The binder covered a surface of ribosome-binding factor A from Microthrixaceae where several helices and a loop bordered a short stretch of strands. Leucines, an isoleucine and a methionine offered nonpolar contact there, threonines and serines lined the strands, and many glutamates lay around them.

Target sequence: MSRRRSTRQQATGPGRPFQRTDRIGETIRELVAGELERIGDERLDLVTITSADVDGDLARARVYYSAMLAGAEGRLDEVIEALDELRWPLQKVINRNIRARKTPQISFERDTSIEAGLRIEEVLAGLKATDEEE

Starting binder, a helical miniprotein of 85 residues: DKIKIIIYIIKVIARVYLKNYQKNKSSEDLEAYIEFYSFLKYLETNPKDEKELIKELKKKKKKLEKINPFGAKKLEKIIKYLEKQ

Predicted complex (target, then binder):
Amino acid sequence: MSRRRSTRQQATGPGRPFQRTDRIGETIRELVAGELERIGDERLDLVTITSADVDGDLARARVYYSAMLAGAEGRLDEVIEALDELRWPLQKVINRNIRARKTPQISFERDTSIEAGLRIEEVLAGLKATDEEE
Amino acid sequence: DKIKIIIYIIKVIARVYLKNYQKNKSSEDLEAYIEFYSFLKYLETNPKDEKELIKELKKKKKKLEKINPFGAKKLEKIIKYLEKQ
Repeated sequence: MSRRRSTRQQATGPGRPFQRTDRIGETIRELVAGELERIGDERLDLVTITSADVDGDLARARVYYSAMLAGAEGRLDEVIEALDELRWPLQKVINRNIRARKTPQISFERDTSIEAGLRIEEVLAGLKATDEEE
Repeated sequence: DKIKIIIYIIKVIARVYLKNYQKNKSSEDLEAYIEFYSFLKYLETNPKDEKELIKELKKKKKKLEKINPFGAKKLEKIIKYLEKQ
């Protein structure tokens, strides 16, 4: 029983086709996020797995995470340590659930771009003292 | 500020649903995005204190339990974090 969500029908959006590696990355993100919820390691409380970027040769997947609470509390080292300890258990889940000739090897990276994007929005909202529409 | 951090966590959750929808066009991901985005806009205009935030989180979690159980579980974790202090 590897999957609880219904299989999505492939829908091709205008302008840019949905890539095979995008589907694999989406599956990896879901598997990692789901397994971390099952494990329940408190060092990872409120850590969000934001995406997984799979190399074109399927050799590697970079799994991005956001850890805003841990960052604010000075506990990022705990998050990094927990993810490092859980890397192999998570890799085993991926190995069991990915049906391809090659299974990407995961690594973790903090998603600073999503966090920076949220900060830019906050700055822009504070600058919204102009009469212009947004 | 704990309330501000929780709002940011909800923003990240919503952004993940949106990014997934952009890639897969799943109606489930779009519906989840809309639910979290509308909740987020409500919270941004009216976070008075942690008690009120917890109350609104519980109300939203209950609404989501049958529609988006995974999203409801994310809210439950936020509620438990806030209640532990």

All structures and effects on binding described here came from computational prediction, not laboratory measurement.

Two binder helices formed the starting interface. On helix 1, Tyr8 lay against target Met68, Val12 against target Thr48 and Ser66, and Val16 against target Arg29 and Thr50. On helix 4, Phe70 and Lys77 met target Glu37, and Tyr81 rested on target Leu46 and Leu69. Each step began from the best design so far and was compared with it.

## Step 1: Y37K

The model's output for Y37K was improved binding. Binder position 37, on helix 2, made no lasting target contact as either tyrosine or lysine. Elsewhere, binder Lys74 gained a hydrogen bond to the backbone of target Val47, while binder Lys23 left target Phe18. Any benefit was presumably indirect. The replacement was carried forward.

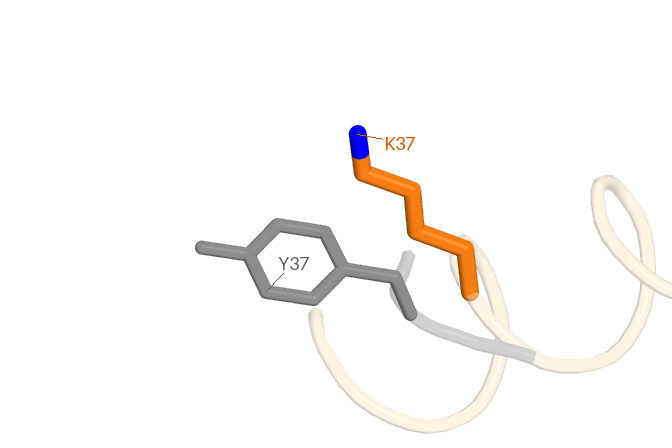
Y37K, with the old side chain gray and the new one orange; target residues, blue in the close-ups, are too distant to appear here. Here and below, any dashes link polar atoms that lie close in one sampled model; a bond that most other predictions lack is treated as absent in the text.

## Step 2: K11F

With K11F present, the binder's hold was predicted to loosen. Lys11, on helix 1, had lain against target Leu118; phenylalanine met target Val123 instead, and the binder shifted. The rigid ring may not have fitted where the flexible chain had. Lys11 stayed.

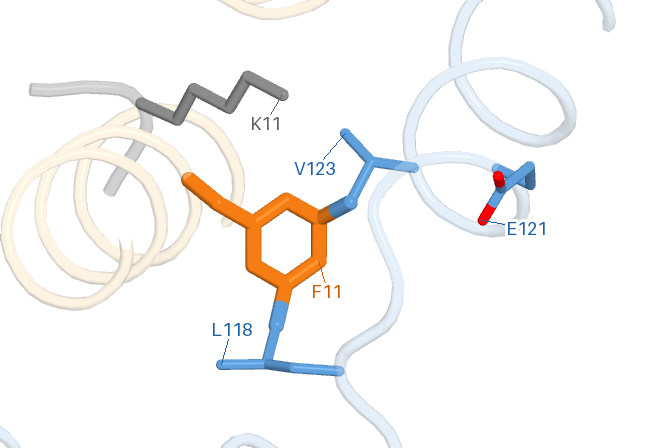
K11F with target Leu118, Glu121 and Val123.

## Step 3: Y81I

The binder was changed by Y81I. What followed was a large impairment of predicted binding. On helix 4, Tyr81 had touched target Leu46, Leu69 and Glu73, hydrogen bonding to the last. Isoleucine reached only target Asp45 and Leu46, and binder Lys77 lost its salt bridge to that aspartate. Nonpolar character alone apparently could not substitute for the ring's reach and polar tip. Tyr81 was retained.

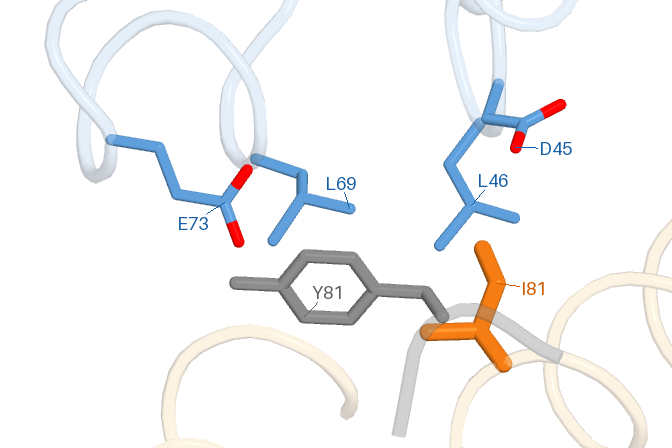
Y81I with target Asp45, Leu46, Leu69 and Glu73.

## Step 4: K74Q

For K74Q, the model returned essentially unaltered binding. Lys74, on helix 4, had formed a salt bridge with target Glu37 and a hydrogen bond to the backbone of target Val47. Glutamine kept neither, but binder Lys73 took up a bridge to the same glutamate, which may have compensated. The replacement was not adopted.

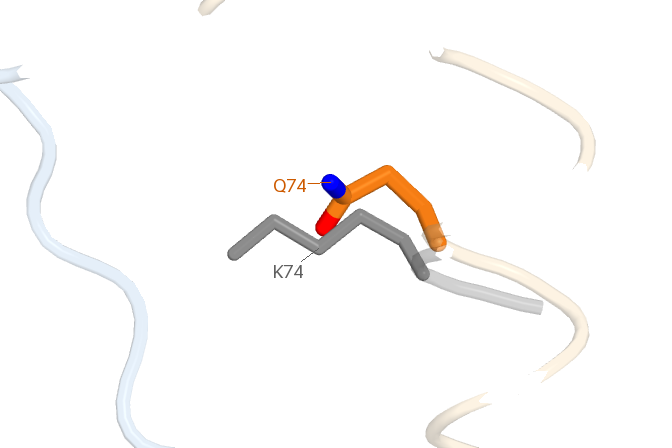
K74Q, with the old binder laid onto the new pose and no target residue near enough to draw.

## Step 5: F70Q

Provided F70Q was present, the binder's grip was expected to stay about the same. Phe70, on helix 4, had rested on target Ala33 and Glu37, whereas glutamine only grazed the glutamate. The ring therefore seemed dispensable, although new contacts, such as binder Ile5 with target Ala72, may have offset its loss. Phe70 remained.

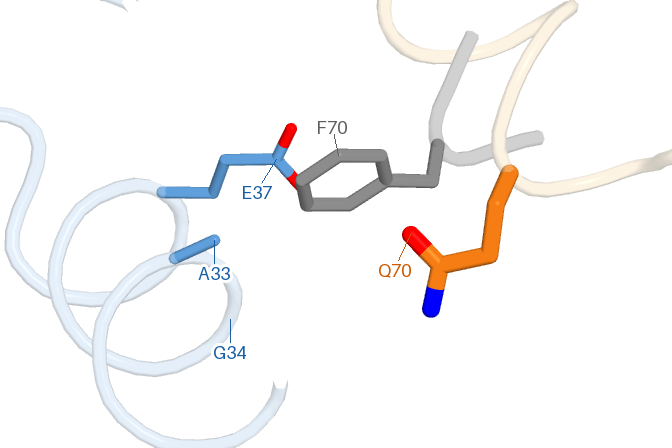
F70Q with target Ala33, Gly34 and Glu37.

## Step 6: Y81H

The binder received Y81H, with no net effect on predicted binding. Histidine lost the tyrosine's hydrogen bond to target Glu73 but made one to target Asp45, and still lay against target Leu46 and Leu69. Set beside isoleucine, this suggested that the site suited a flat, polar ring able to reach Leu69. The best design so far kept tyrosine.

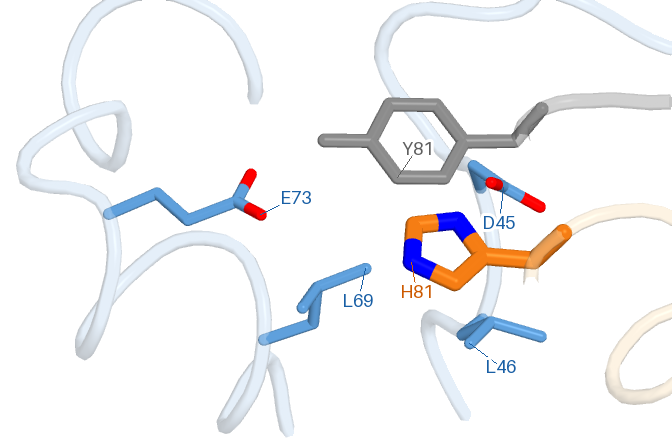
Y81H with target Asp45, Leu46, Leu69 and Glu73.

## Step 7: K77Y

The model's output for K77Y was severely impaired binding. From helix 4, Lys77 had formed salt bridges with target Glu37 and Asp45. Tyrosine exchanged these for contact with target Leu46, probably a poor trade because it removed a positive charge from between acidic side chains. The replacement was discarded.

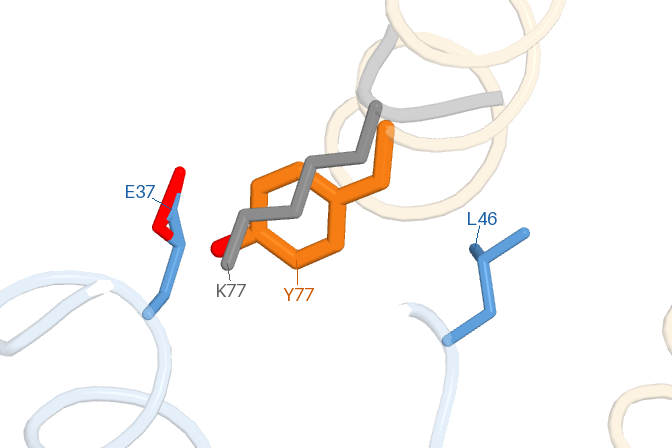
K77Y with target Glu37 and Leu46, the old binder laid onto the new pose.

## Step 8: K23I/L57T

With K23I/L57T in place, the binder's hold was predicted to tighten. Lys23, on helix 1, had touched target Glu26; isoleucine kept that contact and added target Phe18, a natural partner for a nonpolar side chain. Binder position 57, on helix 3, had no persistent target contact before or after.

Elsewhere, binder Val12 gained contact with target Ser66 and Ile114, while binder Tyr81 lost target Leu46 and its hydrogen bond to target Glu73. The new nonpolar packing offered a plausible explanation, but neither replacement was tested alone. Both were carried forward.

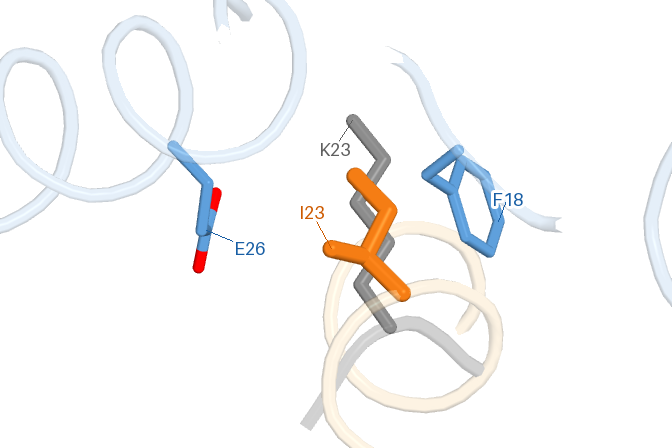
K23I with target Phe18 and Glu26.

## Step 9: V16I

The binder was changed by V16I, and a large loss of predicted binding followed. Val16, on helix 1, had sat against target Arg29 and Thr50; isoleucine kept only the threonine. Binder Val12 also lost target Ser66 and Ile114, and binder Lys4 its salt bridge to target Glu122. One extra carbon may have been enough to unseat a closely fitted helix. Val16 stayed.

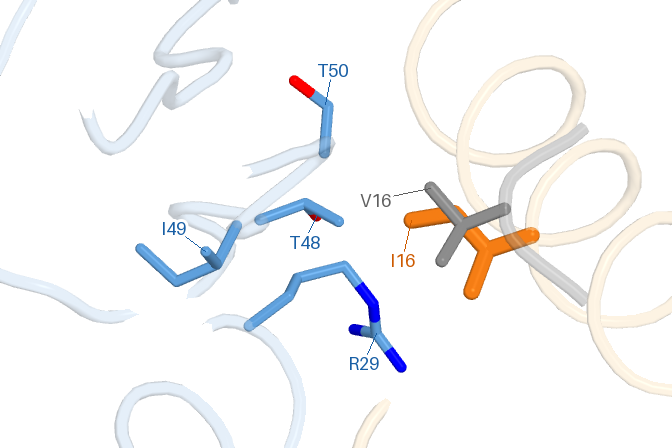
V16I with target Arg29, Thr48, Ile49 and Thr50.

## Step 10: I9Y/N20R

For I9Y/N20R, both on helix 1, the model gave roughly unchanged binding. Tyr9 lay on target Leu46, as isoleucine had. Binder Asn20 had touched target Glu26 and hydrogen bonded to target Arg29. Arginine formed salt bridges with target Glu26 and Glu30 but brought its positive charge near Arg29. Attraction and repulsion may have cancelled, as may the effects of the two replacements. Neither was kept.

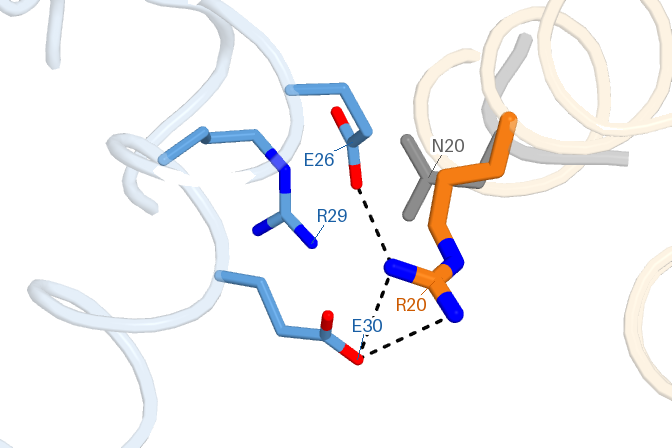
N20R with target Glu26, Arg29 and Glu30.

## Step 11: F70V

With F70V present, the binder's grip was expected to weaken. Phenylalanine had leaned on target Glu37, but valine found no regular partner, and binder Lys74 lost its hydrogen bond to target Val47. Glutamine at position 70 had cost that bond too without a penalty, so the contacts did not fully explain the result. Valine's short reach or poorer fit to a helix may have mattered. It was dropped.

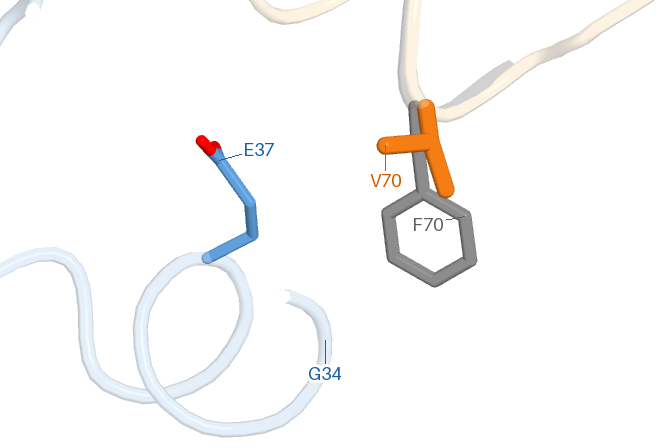
F70V with target Gly34 and Glu37.

## Step 12: N20S

The binder was altered by N20S. What followed was an enhancement of predicted binding. Serine gave up the asparagine's hydrogen bond to target Arg29 and formed hydrogen bonds to target Glu26 and Glu30, while binder Ile23 gained contact with target Arg23. A small, neutral hydroxyl seemed able to engage the glutamates without the repulsion that arginine had brought. Ser20 joined the best design so far.

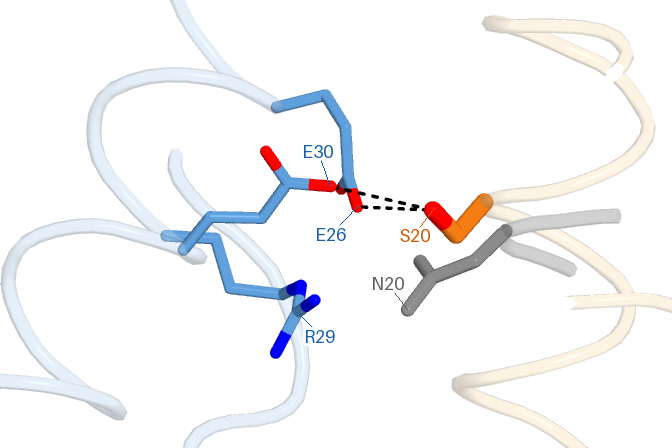
N20S with target Glu26, Arg29 and Glu30.

## Step 13: V12K

The model's output for V12K was greatly impaired binding. Val12, in the middle of helix 1, had nestled among target Thr48, Ser66 and Ile114. The lysine variant could not be placed reliably on the target, so its contacts were unknown. A long, charged side chain was probably hard to bury in so confined a site. Val12 was retained.

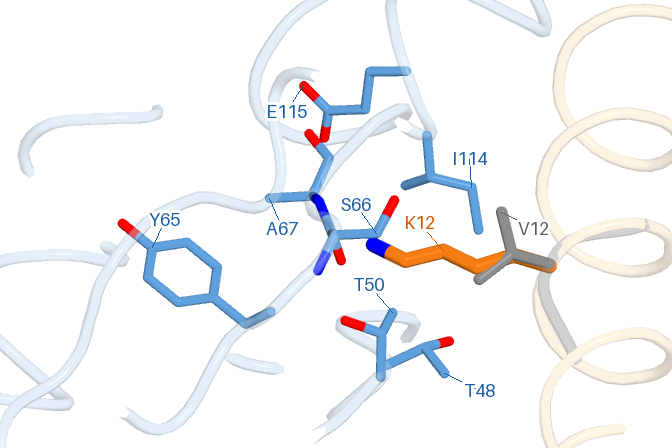
V12K laid onto the earlier design's pose, with target residues including Thr48, Thr50, Ser66 and Ile114.

## Step 14: K74Y

Once K74Y was present, the binder's hold was predicted to loosen sharply. Lys74 had hydrogen bonded to the backbone of target Val47; with tyrosine, no trustworthy arrangement of the complex emerged. Since glutamine had lost that bond at little cost, the ring's bulk was the likelier cause. Lys74 stayed.

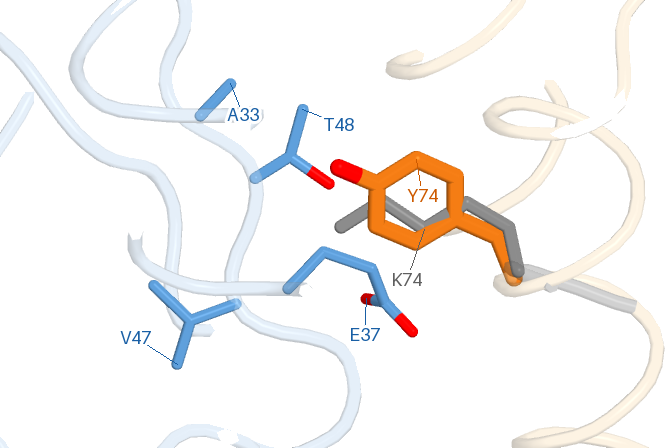
K74Y laid onto the earlier design's pose, with target Ala33, Glu37, Val47 and Thr48.

## Step 15: Y8F

The binder was changed by Y8F, with little net effect on modelled binding. On helix 1, either ring lay against target Met68 and Leu118. These nonpolar partners apparently had no need of the hydroxyl. The replacement was not carried forward.

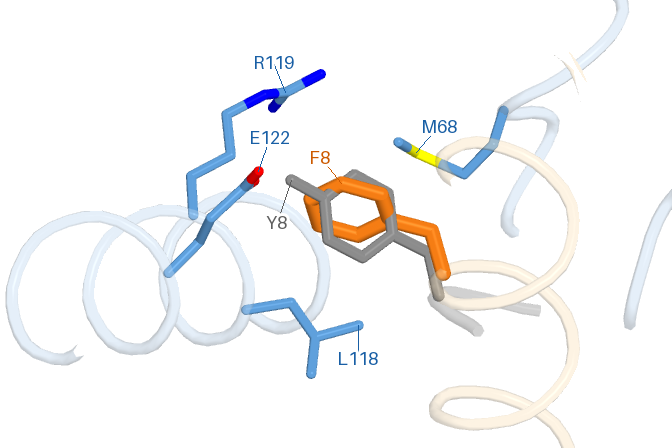
Y8F with target Met68, Leu118, Arg119 and Glu122.

## Step 16: K74R

For K74R, computed binding was about the same. Arginine preserved the lysine's hydrogen bond to the backbone of target Val47 and added a salt bridge with target Glu37. That glutamate was already paired with binder Lys77, so another partner may have added little. Lysine was kept.

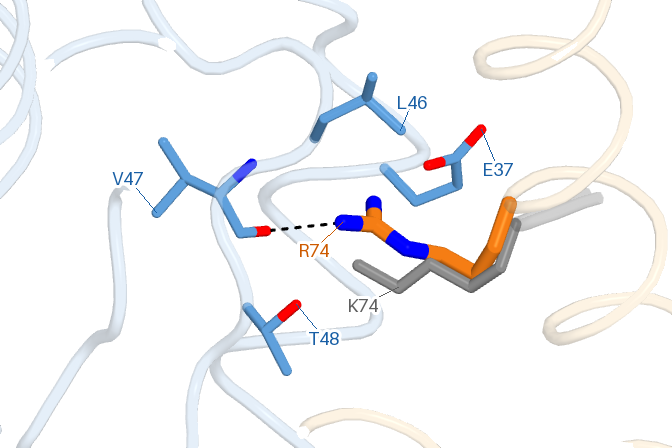
K74R with target Glu37, Leu46, Val47 and Thr48.

## Step 17: K11S/K77R

Provided K11S/K77R was present, the binder's grip was predicted to hold roughly steady. Ser11 still touched target Leu118 but lacked the lysine's salt bridge to target Glu121. Binder Arg77 kept the bridges to target Glu37 and Asp45 and added a hydrogen bond to the glutamate's backbone. This was consistent with a need for positive charge at position 77, although one replacement could have masked the other. Neither was adopted.

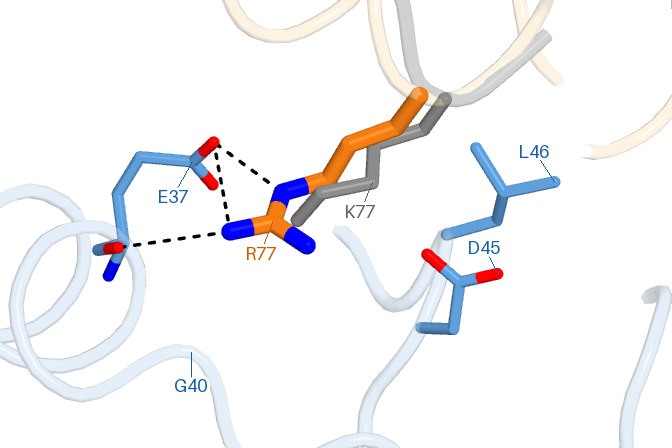
K77R with target Glu37, Gly40, Asp45 and Leu46.

## Step 18: D1Y/V12M

The binder received D1Y/V12M, and predicted binding was impaired. Binder position 1, in a loop, made no sustained target contact with either side chain. Met12 only brushed target Thr48 and Ser66 and lacked the valine's contact with target Ile114. As with lysine, a longer side chain may have fitted poorly, though the pairing left the cause uncertain. Both replacements were discarded.

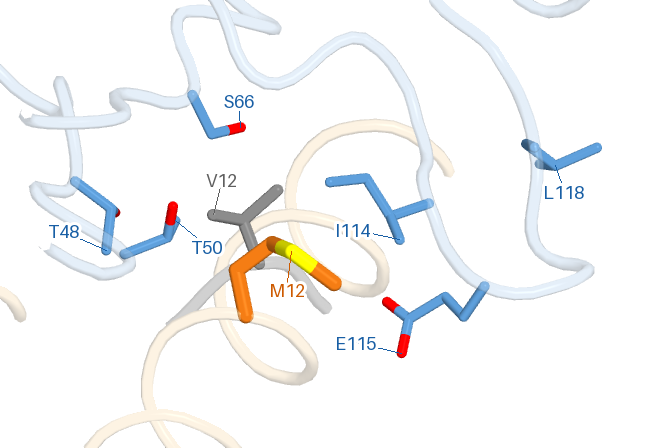
V12M with target residues including Thr48, Thr50, Ser66 and Ile114.

## The resulting design and its lessons

The best design overall came from step 12, carried N20S/K23I/Y37K/L57T, and was predicted to bind far better than the starting binder.

Final sequence: DKIKIIIYIIKVIARVYLKSYQINKSSEDLEAYIEFKSFLKYLETNPKDEKELIKETKKKKKKLEKINPFGAKKLEKIIKYLEKQ

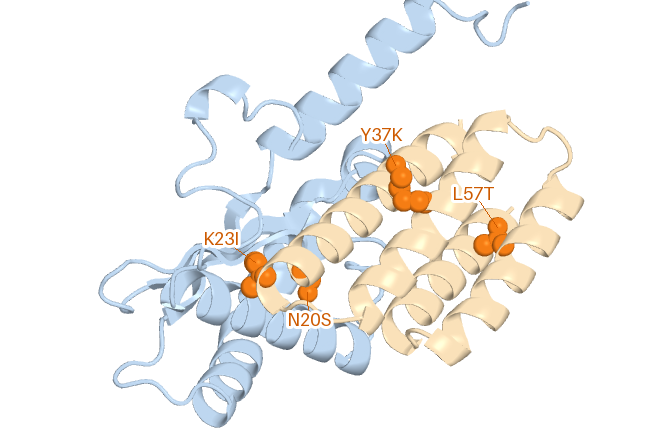
The whole final complex, with the target pale blue, the binder pale orange and the side chains that differ from the start as orange spheres.

On binder helix 1, the predictions favored compact valines at positions 12 and 16, against the target's strands. Beside them, either tyrosine or phenylalanine at position 8 covered target Met68 and Leu118. Farther along, they favored a small hydrogen bond donor at position 20, facing target Glu26 and Glu30. A nonpolar residue at position 23, against target Phe18, was supported only jointly with binder Thr57, and binder Lys37 helped without a direct contact to explain it.

On binder helix 4, the predictions favored a positive charge at position 77, between target Glu37 and Asp45, and a polar ring at position 81, against target Leu69. Position 74 accepted flexible polar side chains, and position 70 either phenylalanine or glutamine. The predictions weighed most heavily against lysine at binder position 12, isoleucine at 16 or 81, and tyrosine at 74 or 77, and less heavily against phenylalanine at 11 and valine at 70.